Side-chain swaps in a minibinder against a LysR-type protein

The target was an HTH lysR-type domain-containing protein from the Citrobacter freundii complex, possibly a single domain of the full protein. The site was a largely helical surface with many nonpolar side chains, and the binder was a helical protein of 94 residues.

Target sequence: MKDINFDFKQLQAFLAVIDTGSFTAAARKLNVTQSSISQQVANLEVGLNTALVNRSQRPIQMTIAGQALYPLGKKLLITVFTCKNISMQ

Starting binder: SEEESKKEKLEELLESSPEQTEDELEIILMFFKRFDKEILQNIMKQFNKMMHQIKKMFNKVEKNKDVPPEDKEKLRKRLDHMEEIDELLKAIAQ

Co-folded model of the target and the binder:
Amino acid sequence: MKDINFDFKQLQAFLAVIDTGSFTAAARKLNVTQSSISQQVANLEVGLNTALVNRSQRPIQMTIAGQALYPLGKKLLITVFTCKNISMQ
Amino acid sequence: SEEESKKEKLEELLESSPEQTEDELEIILMFFKRFDKEILQNIMKQFNKMMHQIKKMFNKVEKNKDVPPEDKEKLRKRLDHMEEIDELLKAIAQ
């Protein structure tokens, strides 16, 4: 019951990597270490049993699975953000 | 450019009314053409887990008398939209 927020952290990390084009820039944007961002994205990929990013390219590019997840993930994260803002006053 | 215009439309869909559902359906249909069923089921399972968590948060918002009715309705419209996407994914994963 206390594990609710870890899935959204993984999703947030993935979206940040894609939006910024690099793990380093994503870590900076979210004010965490690059190691943490890398592990969050890897954990999301394990949970989905598929790769989401192609790290051999600059900027970082999405796999086909990543392309499908990105719009769904954006909608989920915006909804969570809206709920939290309303709940926190 | 057309690429920038598509990005703007996606952002608009995330903020807009249910009338803007066609672009989301197009994205979902492209999704199906590129994936085998097992990968789609994995993504759908994660989507459903997150939806359950969001619904719990929404129930608390709905019971909170200090939340303006317009904020509750805005959040409900987002949830209804996501429920439609969930139903489409379920129908196709069968």

At the start, binder helix 2 lay against target I64, A65 and A68, helix 3 ran past target L48, F8 and L76 to C83, and helix 4 met target K75, T82 and I86. All structures and binding effects described here were computed, and none was measured. Each round was built on, and compared with, the best design so far. Swap positions always refer to the binder.

Round 1 swapped Q to L at position 46 and M to L at position 50, and binding was predicted to be much tighter. Both sites were in helix 3. Binder L46 rested on target L48, as the glutamine had, while binder L50 kept target F8 and L76 and exchanged L11 for D7. Leucine plausibly suited these nonpolar neighbours better than a polar amide or a flexible methionine, although neither swap was tested alone. Both were carried forward.

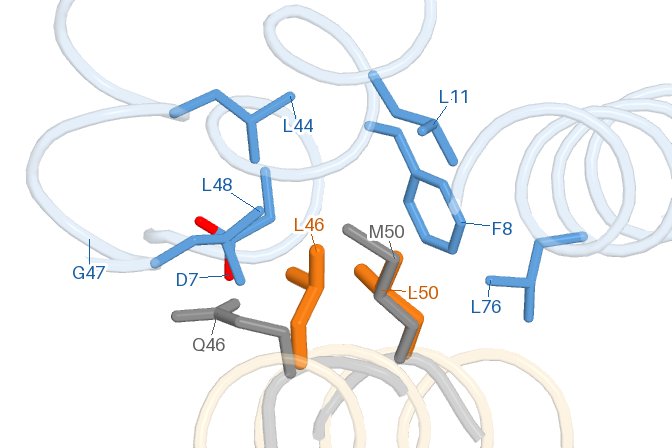
Q to L at position 46 and M to L at position 50 near target F8, L48 and L76, with old side chains in gray, new ones in orange and target residues in blue. Dashes in these pictures mark polar contacts in a single prediction; the text goes by what most predictions agree on, which may be fewer bonds.

Round 2 combined F to Y at position 32 with K to H at position 49, and predicted binding was essentially unchanged. In helix 2, binder F32 had touched target A68 and L72, and in helix 3, binder K49 had formed a salt bridge with target D7. Neither replacement held a lasting contact. Those interactions may have been dispensable, or offset by new ones from binder I27 to target P71 and binder I39 to target A65. The swaps were not kept.

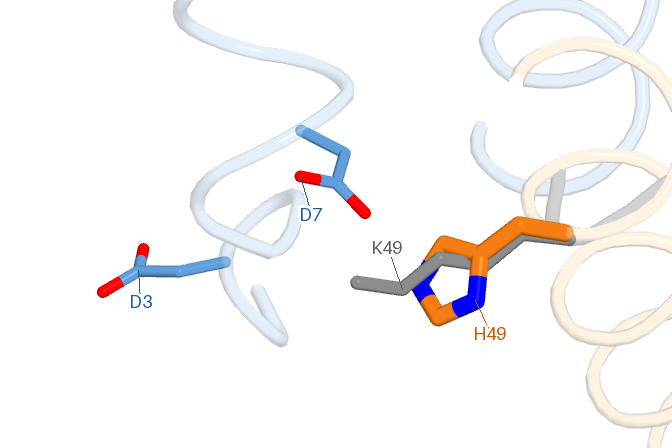
K to H at position 49, with target D3 and D7.

In round 3, E to D at position 24 and F to H at position 31 had a neutral predicted effect. The shorter acid lost the salt bridge to target K75, and the histidine only grazed target Q67, where phenylalanine had covered I64, Q67 and A68. Neither of these helix 2 contacts appeared essential. The best design so far stayed in place.

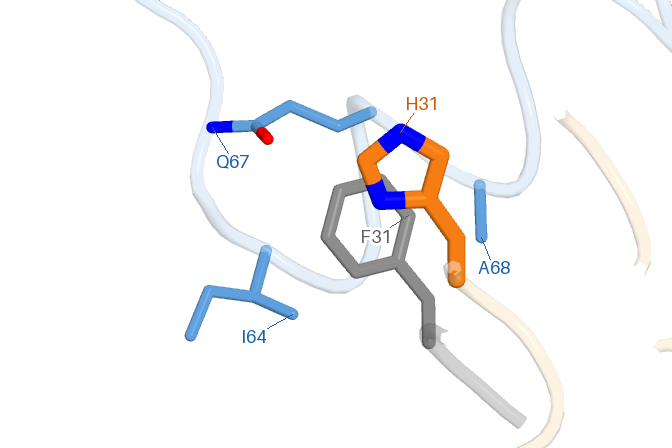
F to H at position 31, with target I64, Q67 and A68.

Round 4 introduced K to Y at position 49 and M to W at position 82, giving a design expected to be a much weaker binder. The tyrosine traded the salt bridge for packing against target F6, D7 and F8. The tryptophan, in helix 4, retained target K75 and L76, reached L72 and hydrogen-bonded to T79. However, the pose shifted, and binder L50 and M51 lost target D7 and L76, respectively. One or both rings may have been too bulky for the original fit, and the pair was discarded.

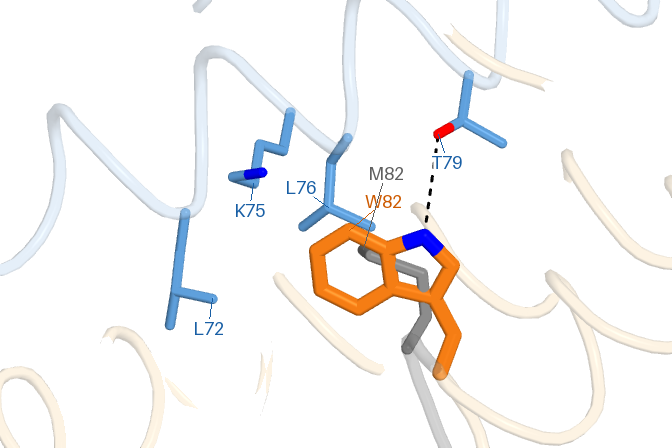
M to W at position 82, with target L72, K75, L76 and T79.

Round 5 paired I to Q at position 43 with L to W at position 89, and the design underperformed badly in silico. Binder I43, in helix 3, had lightly touched target L48, L69 and L72, whereas the glutamine met only L48. In helix 4, tryptophan sat on target L72 as leucine had, but binder F47 lost its contact with that residue. A polar group among leucines, or crowding around target L72, could have been responsible. Neither swap was retained.

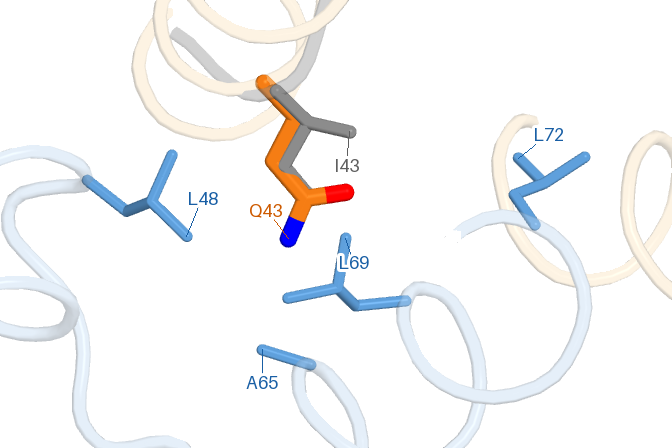
I to Q at position 43, with target L48, A65, L69 and L72.

Round 6 made a single swap, M to L at position 82, which was predicted to boost binding. Leucine preserved the contacts with target K75 and L76 and added T79, which binder R78 now also touched. A compact, branched side chain seemed to fill this space well, without the bulk of the earlier tryptophan. This became the best design so far.

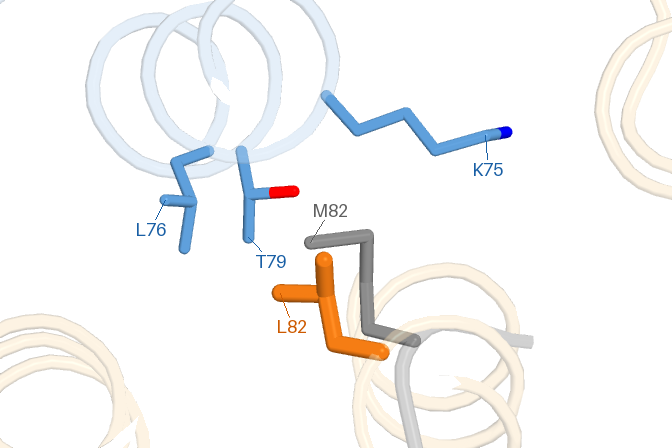
M to L at position 82, with target K75, L76 and T79.

In round 7, M to L at position 51 and D to K at position 66 yielded a design predicted to bind more tightly. Position 51, in helix 3, only brushed target L76 before and after, and position 66, in a loop, had no persistent target contact with either side chain. The contacts did not explain the gain. Both swaps were adopted.

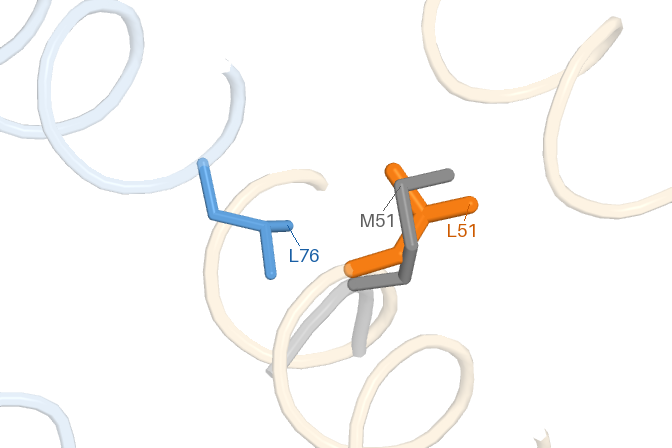
M to L at position 51, with target L76.

Round 8 swapped I to A at position 54 and L to A at position 82, and the predicted effect was strongly negative. Binder I54, in helix 3, had nestled among target F8, L76, T79 and V80, but alanine scarcely reached V80. Binder A82 likewise kept only a faint contact with target L76, and the pose moved. Trimming both side chains probably hollowed out the nonpolar centre of the interface, though the cost of each was unknown. The design was set aside.

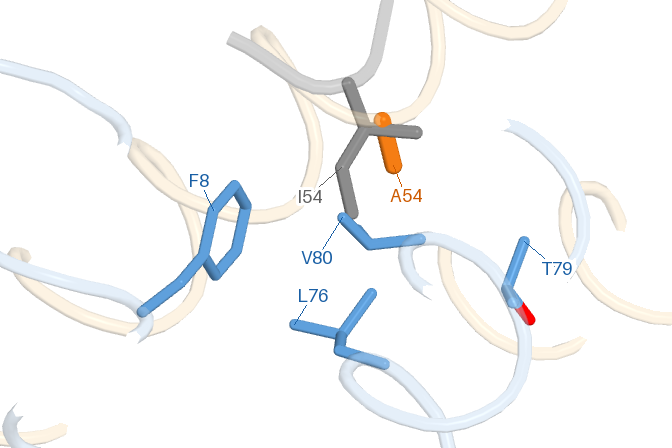
I to A at position 54, with target F8, L76, T79 and V80.

Round 9 tested L to M at position 14 with K to R at position 49, and the design performed about equally in silico. The methionine, in helix 1, reached target P71, where leucine had made no stable contact. The arginine formed a salt bridge with target D7 in place of the lysine's hydrogen bond to target N5. As in round 2, that salt bridge seemed to matter little. The swaps were not carried forward.

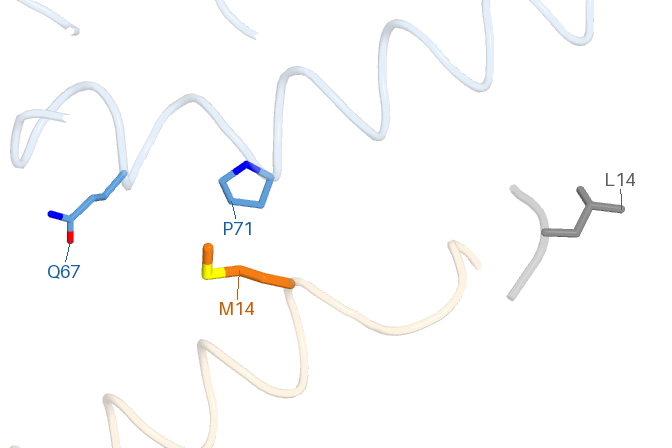
L to M at position 14, with the old binder laid onto the new pose and target Q67 and P71 drawn.

In round 10, E to A at position 24 and I to F at position 85 were predicted to diminish binding sharply. Alanine removed the salt bridge with target K75. In helix 4, phenylalanine pressed on target L72, whereas isoleucine had only skimmed L72 and K75. Since the same bridge had been lost without apparent cost in round 3, the larger ring was a plausible cause, but removing the negative charge altogether could also have mattered. Both swaps were dropped.

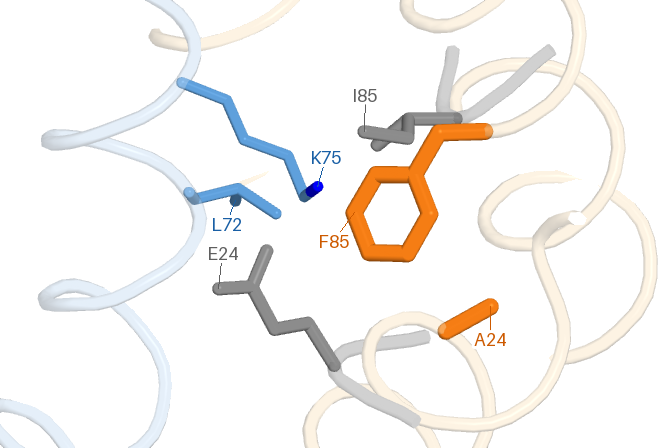
E to A at position 24 and I to F at position 85, with target L72 and K75.

Round 11 combined F to K at position 31 with F to H at position 47, and the result was expected to be a stronger binder. The lysine gave up the contact with target A68, while the histidine, in helix 3, stayed against target L72 and L76. Elsewhere, binder L10 and L14 of helix 1 gained target F81 and I78, respectively, and binder S17 formed a backbone hydrogen bond with target K74. The benefit may have come from this added surface, although it could not be assigned to either swap. Both were kept.

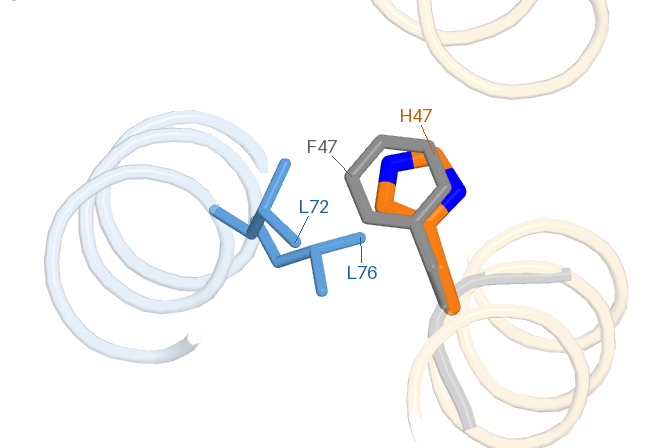
F to H at position 47, with target L72 and L76.

Round 12 swapped R to V at position 78, and the design was predicted to bind more weakly. The arginine, in helix 4, had lain along target I78 and T79 and hydrogen-bonded to T79. Valine kept only the packing on T79, the pose shifted, and the new contacts of binder L10, L14 and S17 disappeared. A short nonpolar side chain apparently could not replace both the reach and the polar tip of arginine, which was retained.

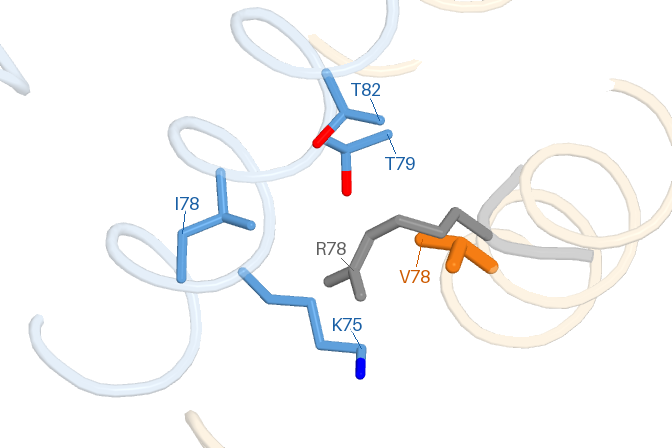
R to V at position 78, with target K75, I78, T79 and T82.

In round 13, V to I at position 61 left predicted binding about where it was. The extra carbon in helix 3 turned glancing contacts with target C83, I86 and S87 into firmer ones with C83 and I86, but binder L10 lost target F81. The two effects may have cancelled, and the valine remained.

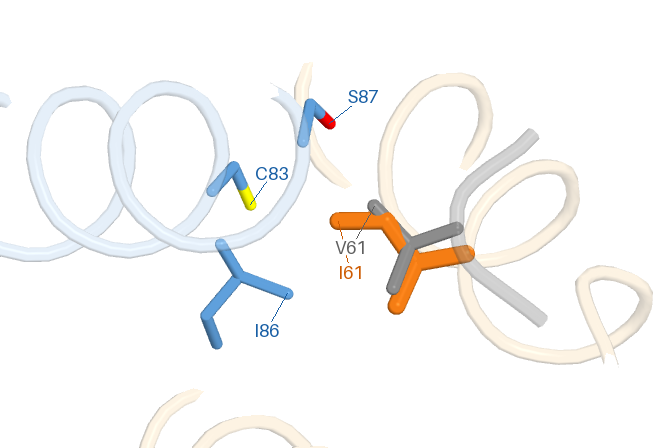
V to I at position 61, with target C83, I86 and S87.

Round 14 swapped L to F at position 10, and the design outperformed the best so far in silico. Leucine had touched target Q12 and F81. Phenylalanine kept both and extended to target L15, A16, K29 and L30, while binder E15 gained target I78 and binder P18 made a backbone hydrogen bond with target K74. The broad ring probably filled this largely nonpolar patch more completely and helped seat helix 1. The swap was carried forward.

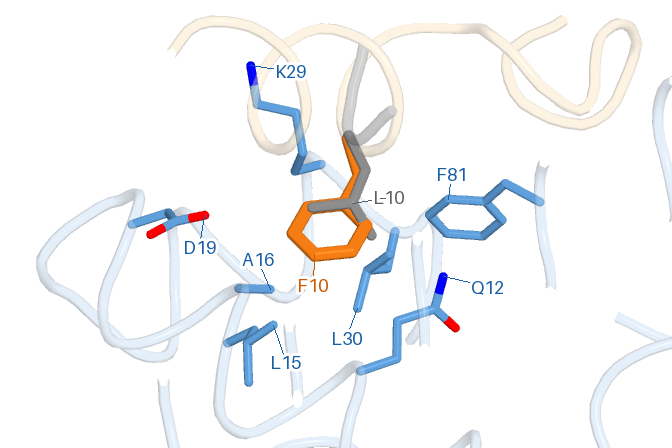
L to F at position 10, with target Q12, L15, A16, K29, L30 and F81.

Round 15 swapped R to H at position 78, and the predicted effect was negative. Histidine still touched target T79 but lost the contact with I78 and the hydrogen bonds to T79 and the K75 backbone. Binder L14, E19 and L25 also lost contacts. Together with the valine result, this suggested that the position needed length as well as hydrogen-bonding ability. The histidine was not kept.

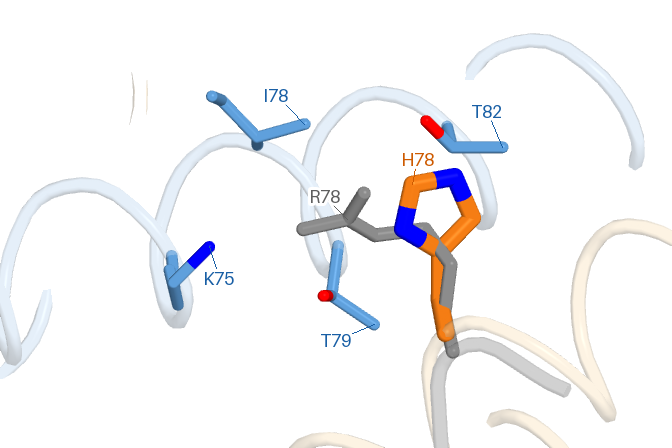
R to H at position 78, with target K75, I78, T79 and T82.

Round 16 paired F to Y at position 10 with D to N at position 71, with no clear change in predicted binding. The tyrosine covered much the same patch and hydrogen-bonded to target D19 and the A16 backbone, but lost F81. The asparagine, in helix 4, stayed on target I86 and gave up a hydrogen bond to Q89. The new polar contacts may merely have balanced the losses, and neither swap was adopted.

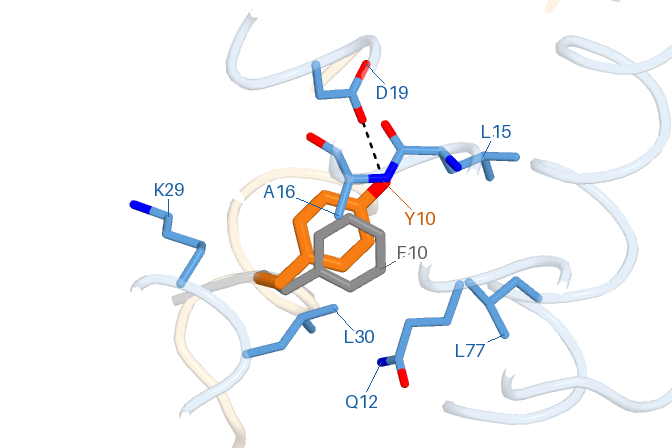
F to Y at position 10, with target Q12, L15, A16, D19, K29 and L30.

Round 17 tested D to N at position 71 alone, and the predicted effect was neutral. Again the contact with target I86 survived and the hydrogen bond to Q89 did not. That bond therefore seemed to contribute little, and the tyrosine in round 16 had probably been about as good as phenylalanine. The aspartate was left in place.

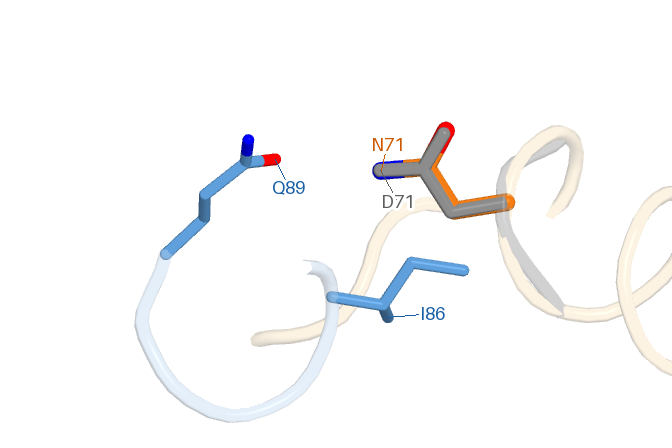
D to N at position 71, with target I86 and Q89.

The best design overall came from round 14. It carried F10, K31, L46, H47, L50, L51, K66 and L82, and was predicted to bind far more tightly than the starting binder, with a confidently modelled interface.

Final binder: SEEESKKEKFEELLESSPEQTEDELEIILMKFKRFDKEILQNIMKLHNKLLHQIKKMFNKVEKNKKVPPEDKEKLRKRLDHLEEIDELLKAIAQ

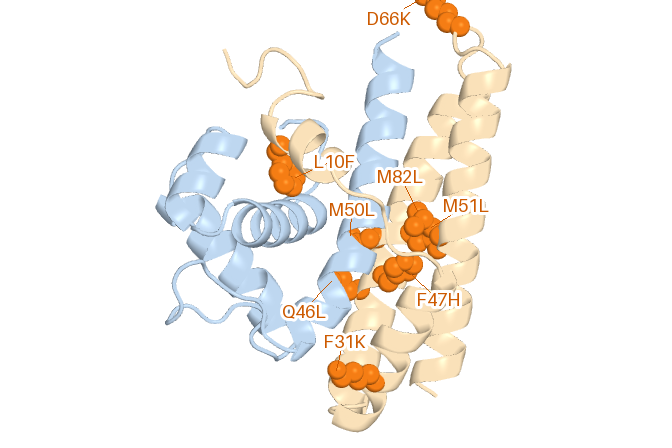
The final complex, with the target in pale blue, the binder in pale orange and side chains that differ from the start as orange spheres.

Overall, the predictions favored medium-sized aliphatic side chains at the centre of the interface: binder L46 on target L48, binder L50 and I54 around target F8 and L76, and binder L82 against target K75, L76 and T79. Of these, only L82 was tested alone. They also favored an aromatic ring at binder position 10, facing target L15, A16, L30 and F81, and arginine at position 78, long enough to lie along target I78 and hydrogen-bond to T79. Salt bridges from binder positions 24 and 49 and the hydrogen bond from position 71 appeared less important.

The predictions disfavored shorter side chains at binder position 78 and alanine at positions 54 and 82 together. Designs with a new bulky ring at position 82, 85 or 89, near target L72, also fared much worse in silico, although each carried a second swap, including a polar glutamine at position 43 in one case. The modelled preference was for a snug fit around target L72 and L76, with added ring surface at binder position 10, where the target appeared to have room for it.